Researcher: The target is human protein FAM136A: AELQQLRVQEAVESMVKSLERENIRKMQGLMFRCSASCCEDSQASMKQVHQCIERCHVPLAQAQALVTSELEKFQDRLARCTMHCNDKAKDSIDAGSKELQVKQQLDSCVTKCVDDHMHLIPTMTKKMKEALLSIGK

The starting minibinder is: METVEERAQKLYEEIEKSYDEVGEKFEKAVRKLDHFSEEEKEEIIKKFKRLVRNHFREFGKMLAVFIFKELDI

Folding the sequences together gives this model.
């Protein structure tokens, strides 16, 4: 149980680090250059400069919302899977199964949940990176 | 061996530094411009840094997801 939680947390940390280094940081650079360009037009009003800078920050905001949403979806899916495991364990106890047998069945169920969802992380990461590149054009 | 929480804190601080550096770089660039008053430069710098701070807050939400709620196991 605690081992499976650590496996998931470590994988998510690795994914976040990869996305930050490879994609988010580049988008920060684009945001910076875009914002600096807004300031170069000496004919623009202060209102126009502020609005220009606001537009430059939209892609990064979109990227962070995408990553946050995908992580929340992943967490929700995994949580529902493990909740189903706990529901089955409770049903077995209520039906009179021995606690040791139920614990072993619960551990196996949770391990399968984690294994299945860990298989999804590489694909999820790739899709996020592709979406982030599309945003940051 | 580091805990998950300690690793998350290090990542948070690393990313905070990255955002702070972008804000400081922008400030330096604006302060070199000749066509804005000092008051206008301060307004522009404040606007950019506030937007950058908002981006960092959104990253903090990602870290909250990263530090999963306890699974009922």
């Amino acid at each position: 149980a605690e081992l499976q939680q650590l496996r998931v947390q470590e994988a998510v940390e690795s994914m976040v680090k990869s996305l930050e280094r490879e994609n988010i940081r580049k988008m920060q650079g684009l945001m910076f250059r875009c914002s600096a360009s807004c300031c170069e037009d000496s004919q623009a009003s202060m209102k126009q400069v502020h609005q220009c800078i606001e537009r430059c920050h939209v892609p990064l905001a979109q990227a962070q919302a995408l990553v946050t949403s995908e992580l929340e979806k992943f967490q929700d899916r995994l949580a529902r899977c493990t909740m189903h495991c706990n529901d089955k364990a409770k049903d077995s106890i209520d039906a009179g199964s021995k606690e040791l047998q139920v614990k072993q069945q619960l551990d196996s169920c949770v391990t399968k949940c984690v294994d299945d969802h860990m298989h999804l992380i590489p694909t999820m990461t790739k899709k996020m990176k592709e979406a982030l590149l599309s945003i940051g054009k | 061996m580091e805990t998950v929480e300690e690793r998350a804190q290090k990542l948070y601080e690393e990313i905070e530094k990255s955002y702070d550096e972008v804000g400081e770089k922008f400030e330096k660039a604006v302060r070199k411009l000749d066509h804005f008053s000092e008051e206008e430069k301060e307004e522009i710098i404040k606007k950019f840094k506030r937007l950058v701070r908002n981006h960092f807050r959104e990253f903090g939400k990602m870290l909250a997801v990263f530090i999963f709620k306890e699974l009922d196991i």

Modeller: All structures and changes in binding here come from computation, not measurement.

Researcher: What do the binder replacements Phe26 to Val, Leu51 to Thr and Ile73 to Trp do?

Modeller: Phe26 rests against the target's Phe32, Ser35 and Cys39, Leu51 against its Ile53, Glu54 and His57, and Ile73 against its Val110. Predicted binding is greatly reduced, and no reliable bound arrangement emerges. Shrinking two hydrophobic contacts may be responsible, though no replacement is isolated.

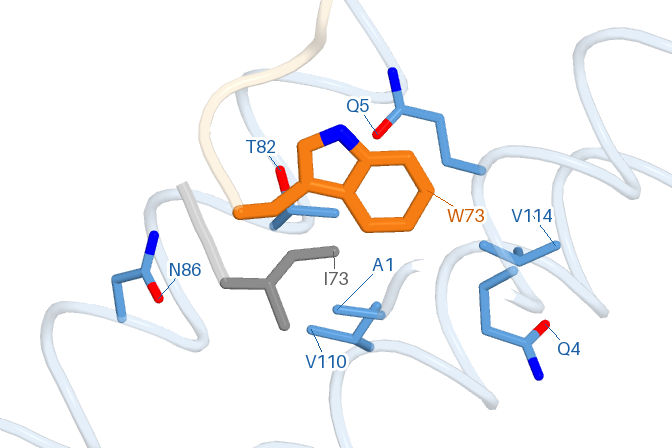
Ile73 to Trp, old side chain gray and new orange, with target residues including Gln5 and Val110 in blue. Dashes in these pictures mark polar contacts in a single prediction; the text follows the consensus of the predictions, so the two can differ.

Researcher: And Phe36 to Leu, His55 to Ser, Phe59 to Leu and Lys69 to Glu?

Modeller: On the target, Phe36 touches Cys39 and Met46, Phe59 meets Val16, and Lys69 grazes Gln75. His55 lies against Met31, Leu60 and Ala61 and hydrogen-bonds to His57 and Gln64. The design scores below the start. Ser55 keeps only target Leu60 and the other new residues make glancing contacts, suggesting lost packing.

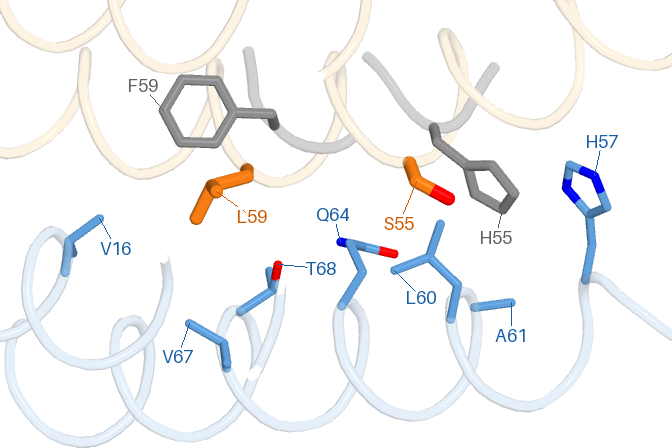
His55 to Ser and Phe59 to Leu, with target Val16, Leu60 and Gln64.

Researcher: What about Lys25 to Ile, Phe26 to Trp and Phe66 to Leu?

Modeller: Lys25 and Phe26 share target Phe32, while Phe66 covers target Gln9, Val12 and Glu13. The predicted effect is strongly negative, leaving no dependable model of the complex. Both large losses so far replace Phe26, hinting that its site needs a particular shape.

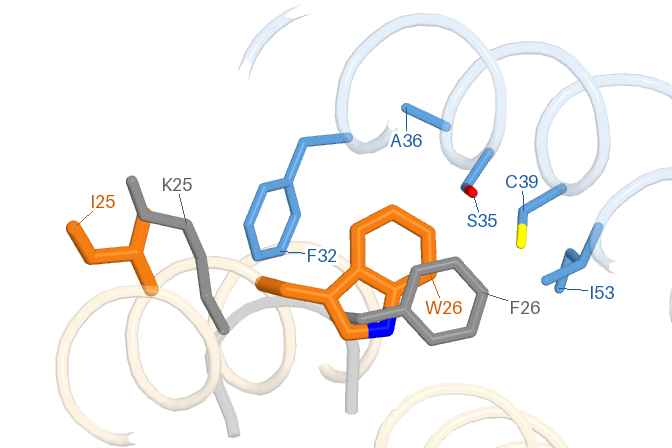
Phe26 to Trp and Lys25 to Ile, with target Phe32, Ser35 and Cys39.

Researcher: How does Ile67 to Leu fare?

Modeller: Ile67 only brushes target Gln9. The replacement is predicted to strengthen binding, making this the current lead. Leu67 settles against target Gln9 and Glu13, probably because branching farther from the backbone suits both the helix and that surface.

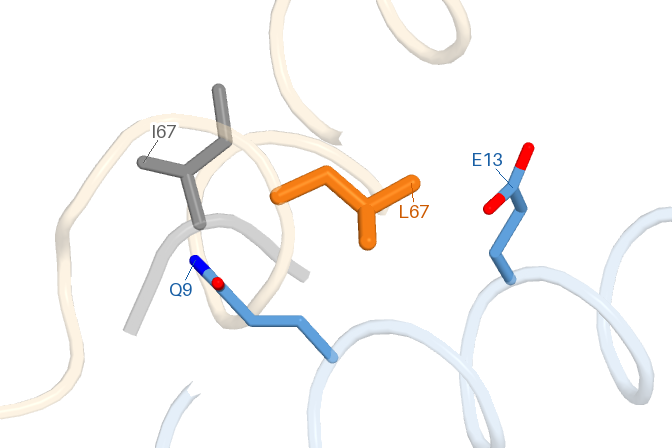
Ile67 to Leu, with target Gln9 and Glu13.

Researcher: With Leu67 kept, what about Ile15 to Arg, His35 to Leu, Glu43 to Ser and Phe66 to Tyr?

Modeller: On the target, Ile15 meets Glu20, His35 bonds to the Cys39 backbone, Glu43 skims Met46 and His50, and Phe66 touches Val12, Leu71, Phe74 and Gln75. Predicted binding is essentially unchanged. Arg15 forms a salt bridge with target Glu20 and Ser43 a hydrogen bond with target His50, perhaps offsetting the lost His35 bond.

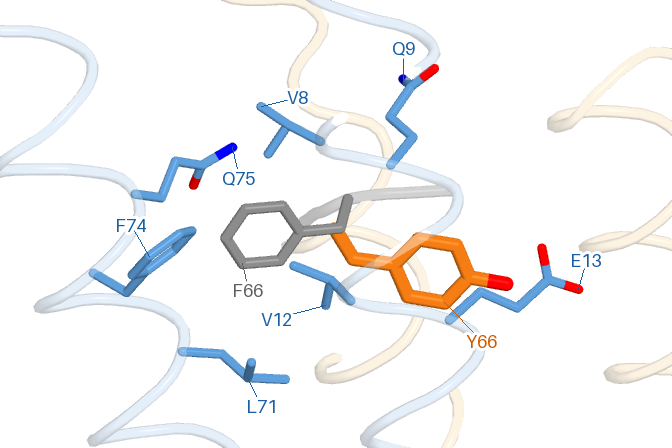
Phe66 to Tyr, with target Val12, Glu13 and Leu71.

Researcher: And Glu58 to Gln, Phe66 to Lys and Glu70 to His?

Modeller: Glu58 grazes target Gln64, Phe66 sits as before, and Glu70 has no stable partner. The design scores level with the current lead. His70 reaches target Gln5, and Lys66 lies along target Leu71, Glu72 and Gln75, its long chain possibly standing in for the ring.

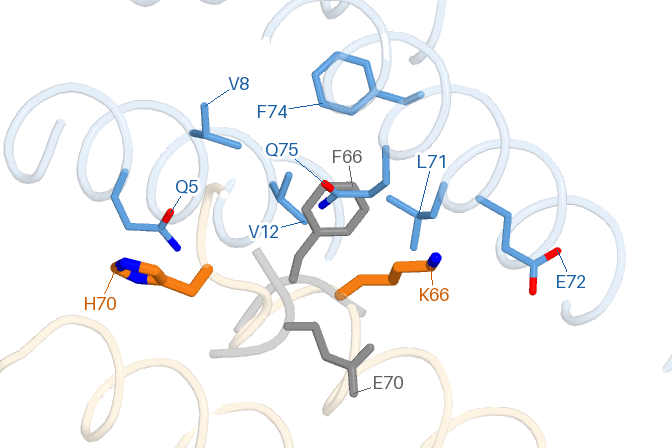
Phe66 to Lys and Glu70 to His, with target Gln5, Leu71 and Gln75.

Researcher: What if Phe66 to Lys comes with Glu24 to Asp and Glu70 to Asp?

Modeller: Neither glutamate holds a lasting target contact. The predicted effect is neutral. Asp70 hydrogen-bonds to target Gln5 and Lys66 again finds target Leu71 and Glu72, so position 66 seems not to need a ring.

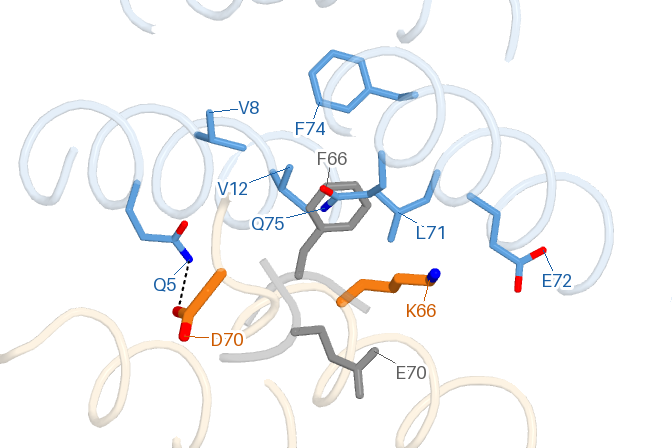
Phe66 to Lys and Glu70 to Asp, with target Gln5, Leu71 and Glu72.

Researcher: How about Val4 to Thr, His35 to Arg, Glu40 to Leu and Leu51 to Val?

Modeller: Val4 touches the target's Leu6 and Gln9, His35 its Cys39 and Ser42, Glu40 its Met46, and Leu51 its Glu54 and His57. This is computed to be highly unfavorable, with no trustworthy placement of the binder. Shortening Leu51 again accompanies a large loss, but the other replacements could contribute.

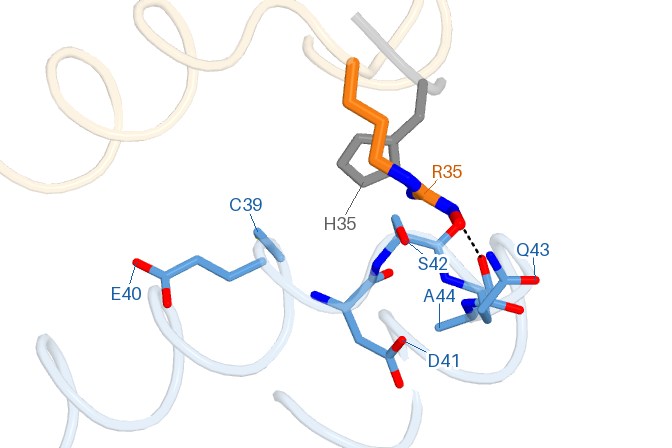
His35 to Arg, with target Cys39, Glu40 and Ser42.

Researcher: And Lys47 to Leu, Glu58 to Leu and Leu63 to Met?

Modeller: Lys47 touches target His50 and forms a salt bridge with target Glu54; Glu58 and Leu63 brush target Gln64 and Val16, respectively. The set is predicted to weaken binding. Both new leucines find packing partners, but the salt bridge disappears, a plausible cause.

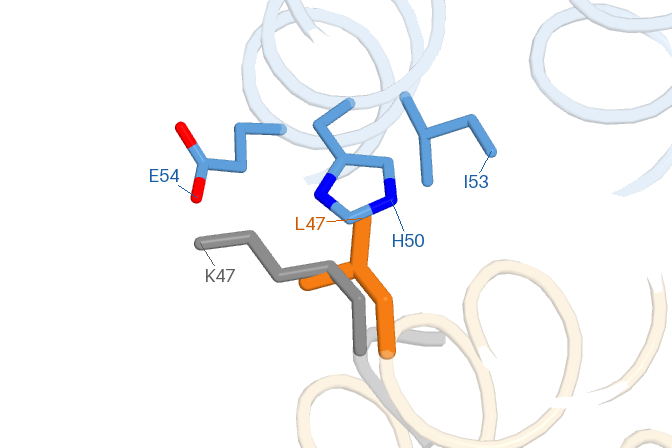
Lys47 to Leu, with target His50, Ile53 and Glu54.

Researcher: What does His55 to Trp do?

Modeller: In the current lead, His55 hydrogen-bonds to the target's His57 and touches its Leu60 and Ala61. Predicted binding is reduced. Trp55 contacts target Ile24, Leu60 and Gln64 but leaves His57, suggesting that the larger ring cannot occupy the same niche.

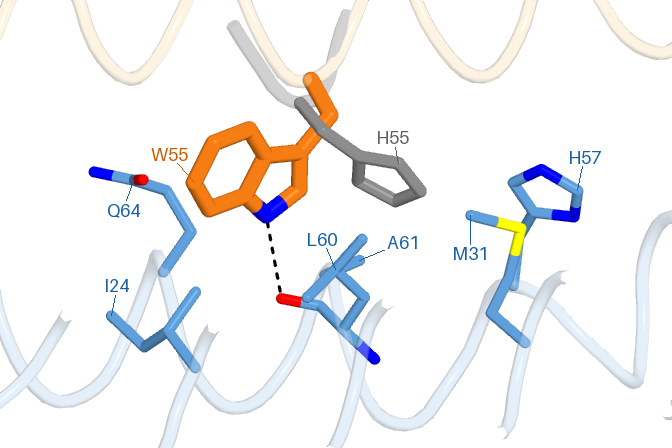
His55 to Trp, with target Ile24, His57 and Leu60.

Researcher: And Lys25 to Tyr?

Modeller: Lys25 leans on target Phe32. The design scores about even with the current lead. Tyr25 keeps that contact, so either a chain or a ring apparently serves.

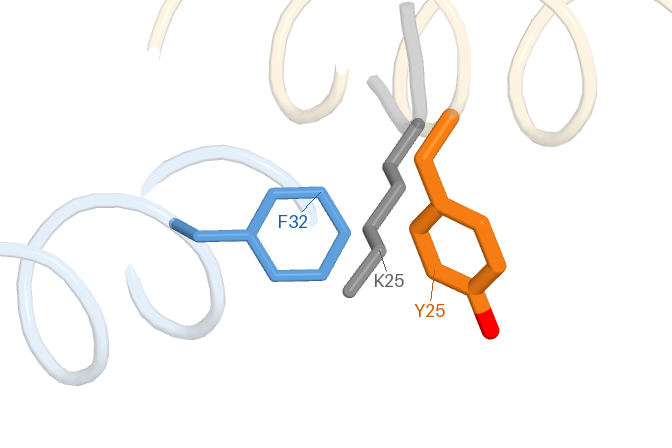
Lys25 to Tyr, with target Phe32.

Researcher: What about His55 to Gln, Val65 to Ala and Leu67 to Ile?

Modeller: His55 bonds to the target's His57, Val65 skims its Gln75, and Leu67 covers its Gln9 and Glu13. Predicted binding hardly moves. Gln55 preserves the hydrogen bond to target His57, while Ile67 loses packing. The contacts do not clearly explain why reversing the earlier gain costs so little.

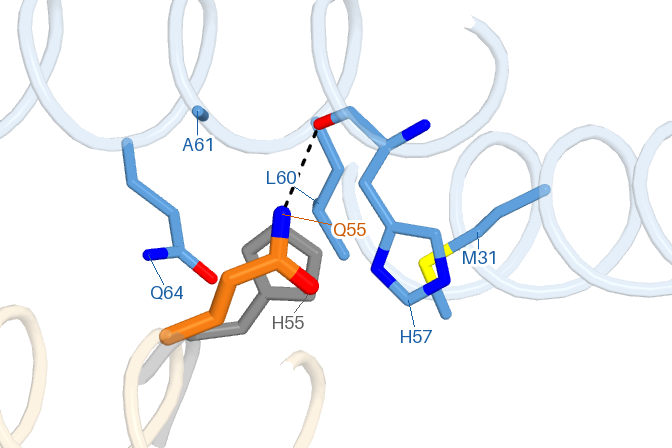
His55 to Gln, with target His57, Leu60 and Gln64.

Researcher: And Phe48 to Gln, Glu58 to Tyr and Leu71 to Thr?

Modeller: Phe48 meets the target's Ser35 and His57, Glu58 grazes its Gln64, and binder Leu71 touches its Gln5 and Val8. The computed effect is negligible. Gln48 hydrogen-bonds to the same two partners, perhaps compensating for the ring, while Tyr58 and Thr71 reach target Thr68 and Gln75, respectively.

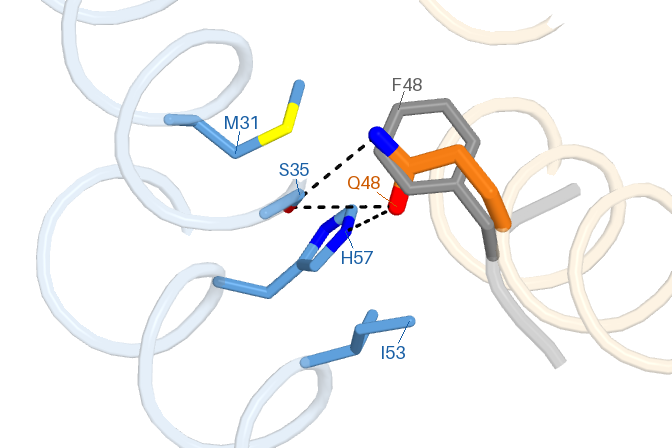
Phe48 to Gln, with target Ser35 and His57.

Researcher: How do Lys25 to Arg, Phe36 to Tyr, Phe59 to Trp and Ile73 to Leu fare?

Modeller: Lys25 touches the target's Phe32, Phe36 its Cys39 and Met46, Phe59 its Val16 and Gln64, and Ile73 its Gln5. The design scores slightly above the current lead and replaces it. On the target, Tyr36 adds a hydrogen bond to the Cys39 backbone, Trp59 reaches Ile24 and Val67, and Leu73 spreads onto Gln4, Val8, Leu78 and Thr82. Any of these might help.

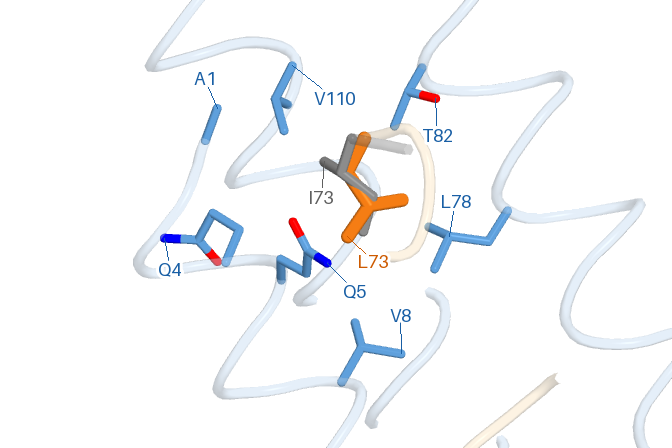
Ile73 to Leu, with target Val8, Leu78 and Thr82.

Researcher: From there, what about His55 to Gln, Trp59 to Phe and Glu70 to Asp?

Modeller: His55 and Trp59 sit as described, and Glu70 brushes target Gln5 and Gln9. Predicted binding stays about the same. Gln55 bonds to the target's His57, Asp70 to its Gln5, and Phe59 retains its Gln64 and Val67, suggesting that the smaller ring suffices.

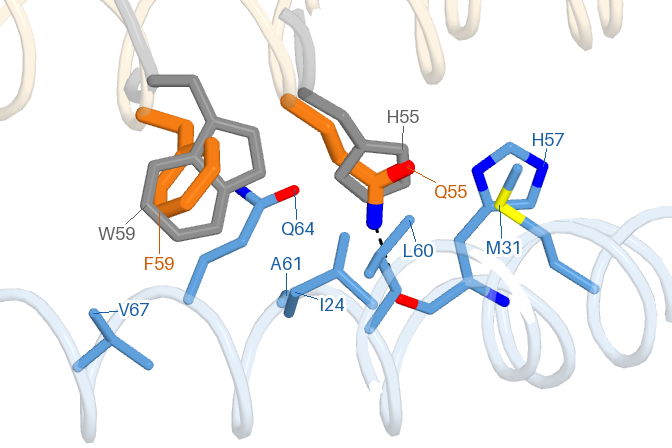
His55 to Gln and Trp59 to Phe, with target His57, Gln64 and Val67.

Researcher: And Lys47 to Tyr, Phe48 to Thr and Phe66 to Met?

Modeller: Lys47 pairs with the target's Glu54, Phe48 touches its Ser35 and His57, and Phe66 its Leu71, Glu72 and Gln75. The combination is computed to be neutral. Tyr47 keeps only target His50, Thr48 makes faint contacts, and Met66 shifts to target Val12, Glu13 and Val16. The salt bridge thus seems dispensable here, casting doubt on it as the cause of the earlier loss.

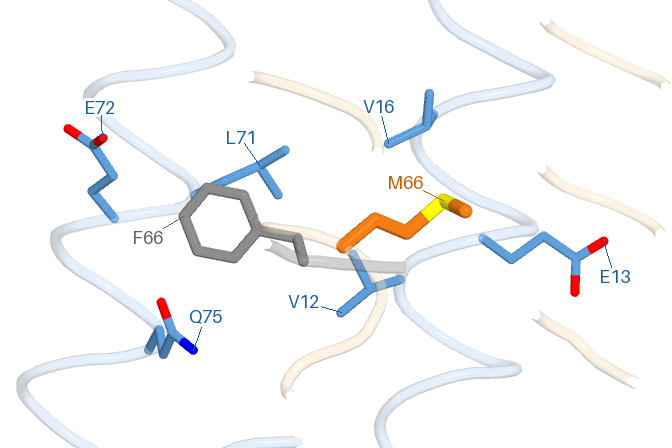
Phe66 to Met, with target Val12, Val16 and Leu71.

Researcher: What about Val22 to Ile, His55 to Leu and Glu70 to Thr?

Modeller: Val22 touches the target's Met31 and Phe32, His55 its His57, Leu60 and Ala61, and Glu70 skims its Gln5 and Gln9. The predicted effect is slightly positive, and this becomes the current lead. Leu55 trades the hydrogen bond to target His57 for contact with target Met31. Thr70 meets target Val8 and makes a backbone hydrogen bond to target Gln75. The added packing may explain the gain.

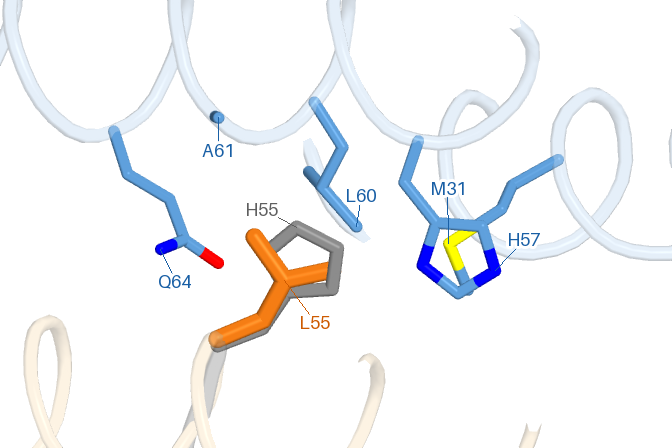
His55 to Leu, with target Met31, His57 and Leu60.

Researcher: What does Leu55 to Gln do there?

Modeller: Leu55 nestles among target Met31, His57, Leu60 and Ala61. Predicted binding is effectively unchanged. Gln55 gives up some packing but hydrogen-bonds to target His57, apparently an even exchange.

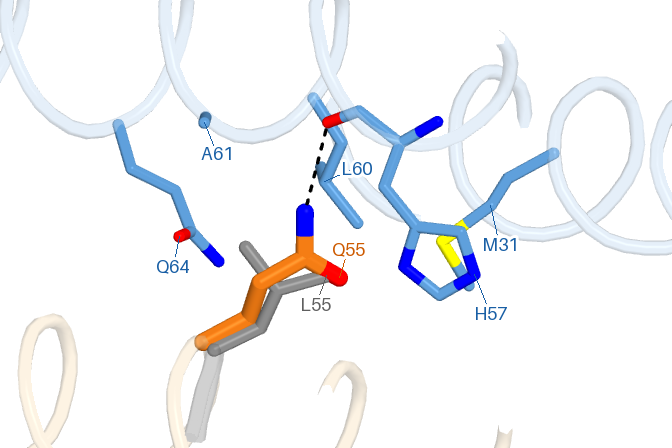
Leu55 to Gln, with target Met31, His57 and Leu60.

Researcher: And Ile22 to Val?

Modeller: Ile22 rests on target Phe32. The design scores on a par with the current lead. Val22 keeps that contact, so the extra methyl group seems unimportant. Together with the previous design, this hints that Thr70 contributes, without isolating it.

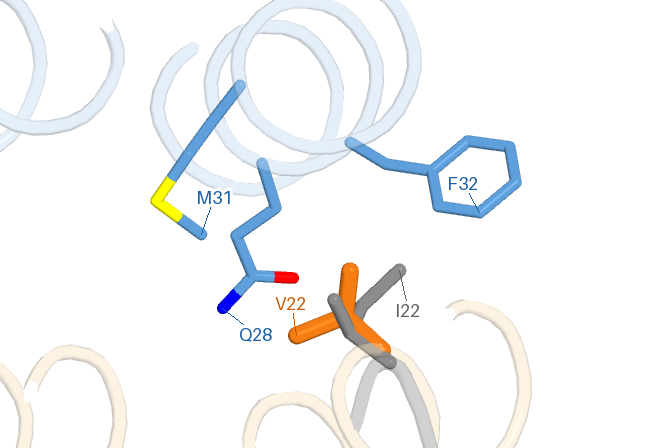
Ile22 to Val, with target Gln28, Met31 and Phe32.

Researcher: Which design is best overall?

Modeller: The one carrying Ile22, Arg25, Tyr36, Leu55, Trp59, Leu67, Thr70 and Leu73, whose predicted binding is far above the start: METVEERAQKLYEEIEKSYDEIGERFEKAVRKLDHYSEEEKEEIIKKFKRLVRNLFREWGKMLAVFLFKTLDL

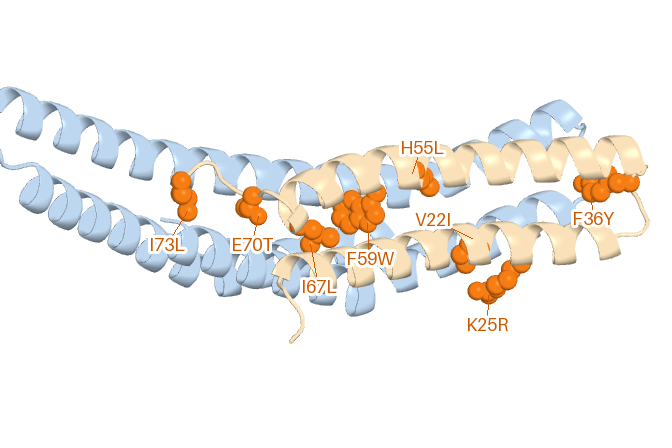
The final complex, with the target pale blue, the binder pale orange and side chains differing from the start as orange spheres.

Researcher: What does this target want from a binder?

Modeller: The predictions favor hydrophobic packing along its helices: binder Phe26 against target Phe32, Ser35 and Cys39, Leu51 against target Ile53, Glu54 and His57, and Leu67 against target Glu13 and Val16. Only Leu67 shows a gain on its own. Binder position 55 suits a medium-sized side chain such as Leu, Gln or His, and positions 36 and 59 appear to suit aromatics. In the modelled complex, Thr70 and Leu73 tuck the binder's tail in, Arg7 pairs with target Glu10 and Glu13, and Ser18 and Tyr19 hydrogen-bond to target Gln28 and Gln64.

Binder positions 25 and 66 tolerate varied chemistry. The predictions argue against Trp at 55 and, less certainly because those replacements come in groups, against replacing Phe26, shortening Leu51, or shrinking positions 36, 55 and 59 together.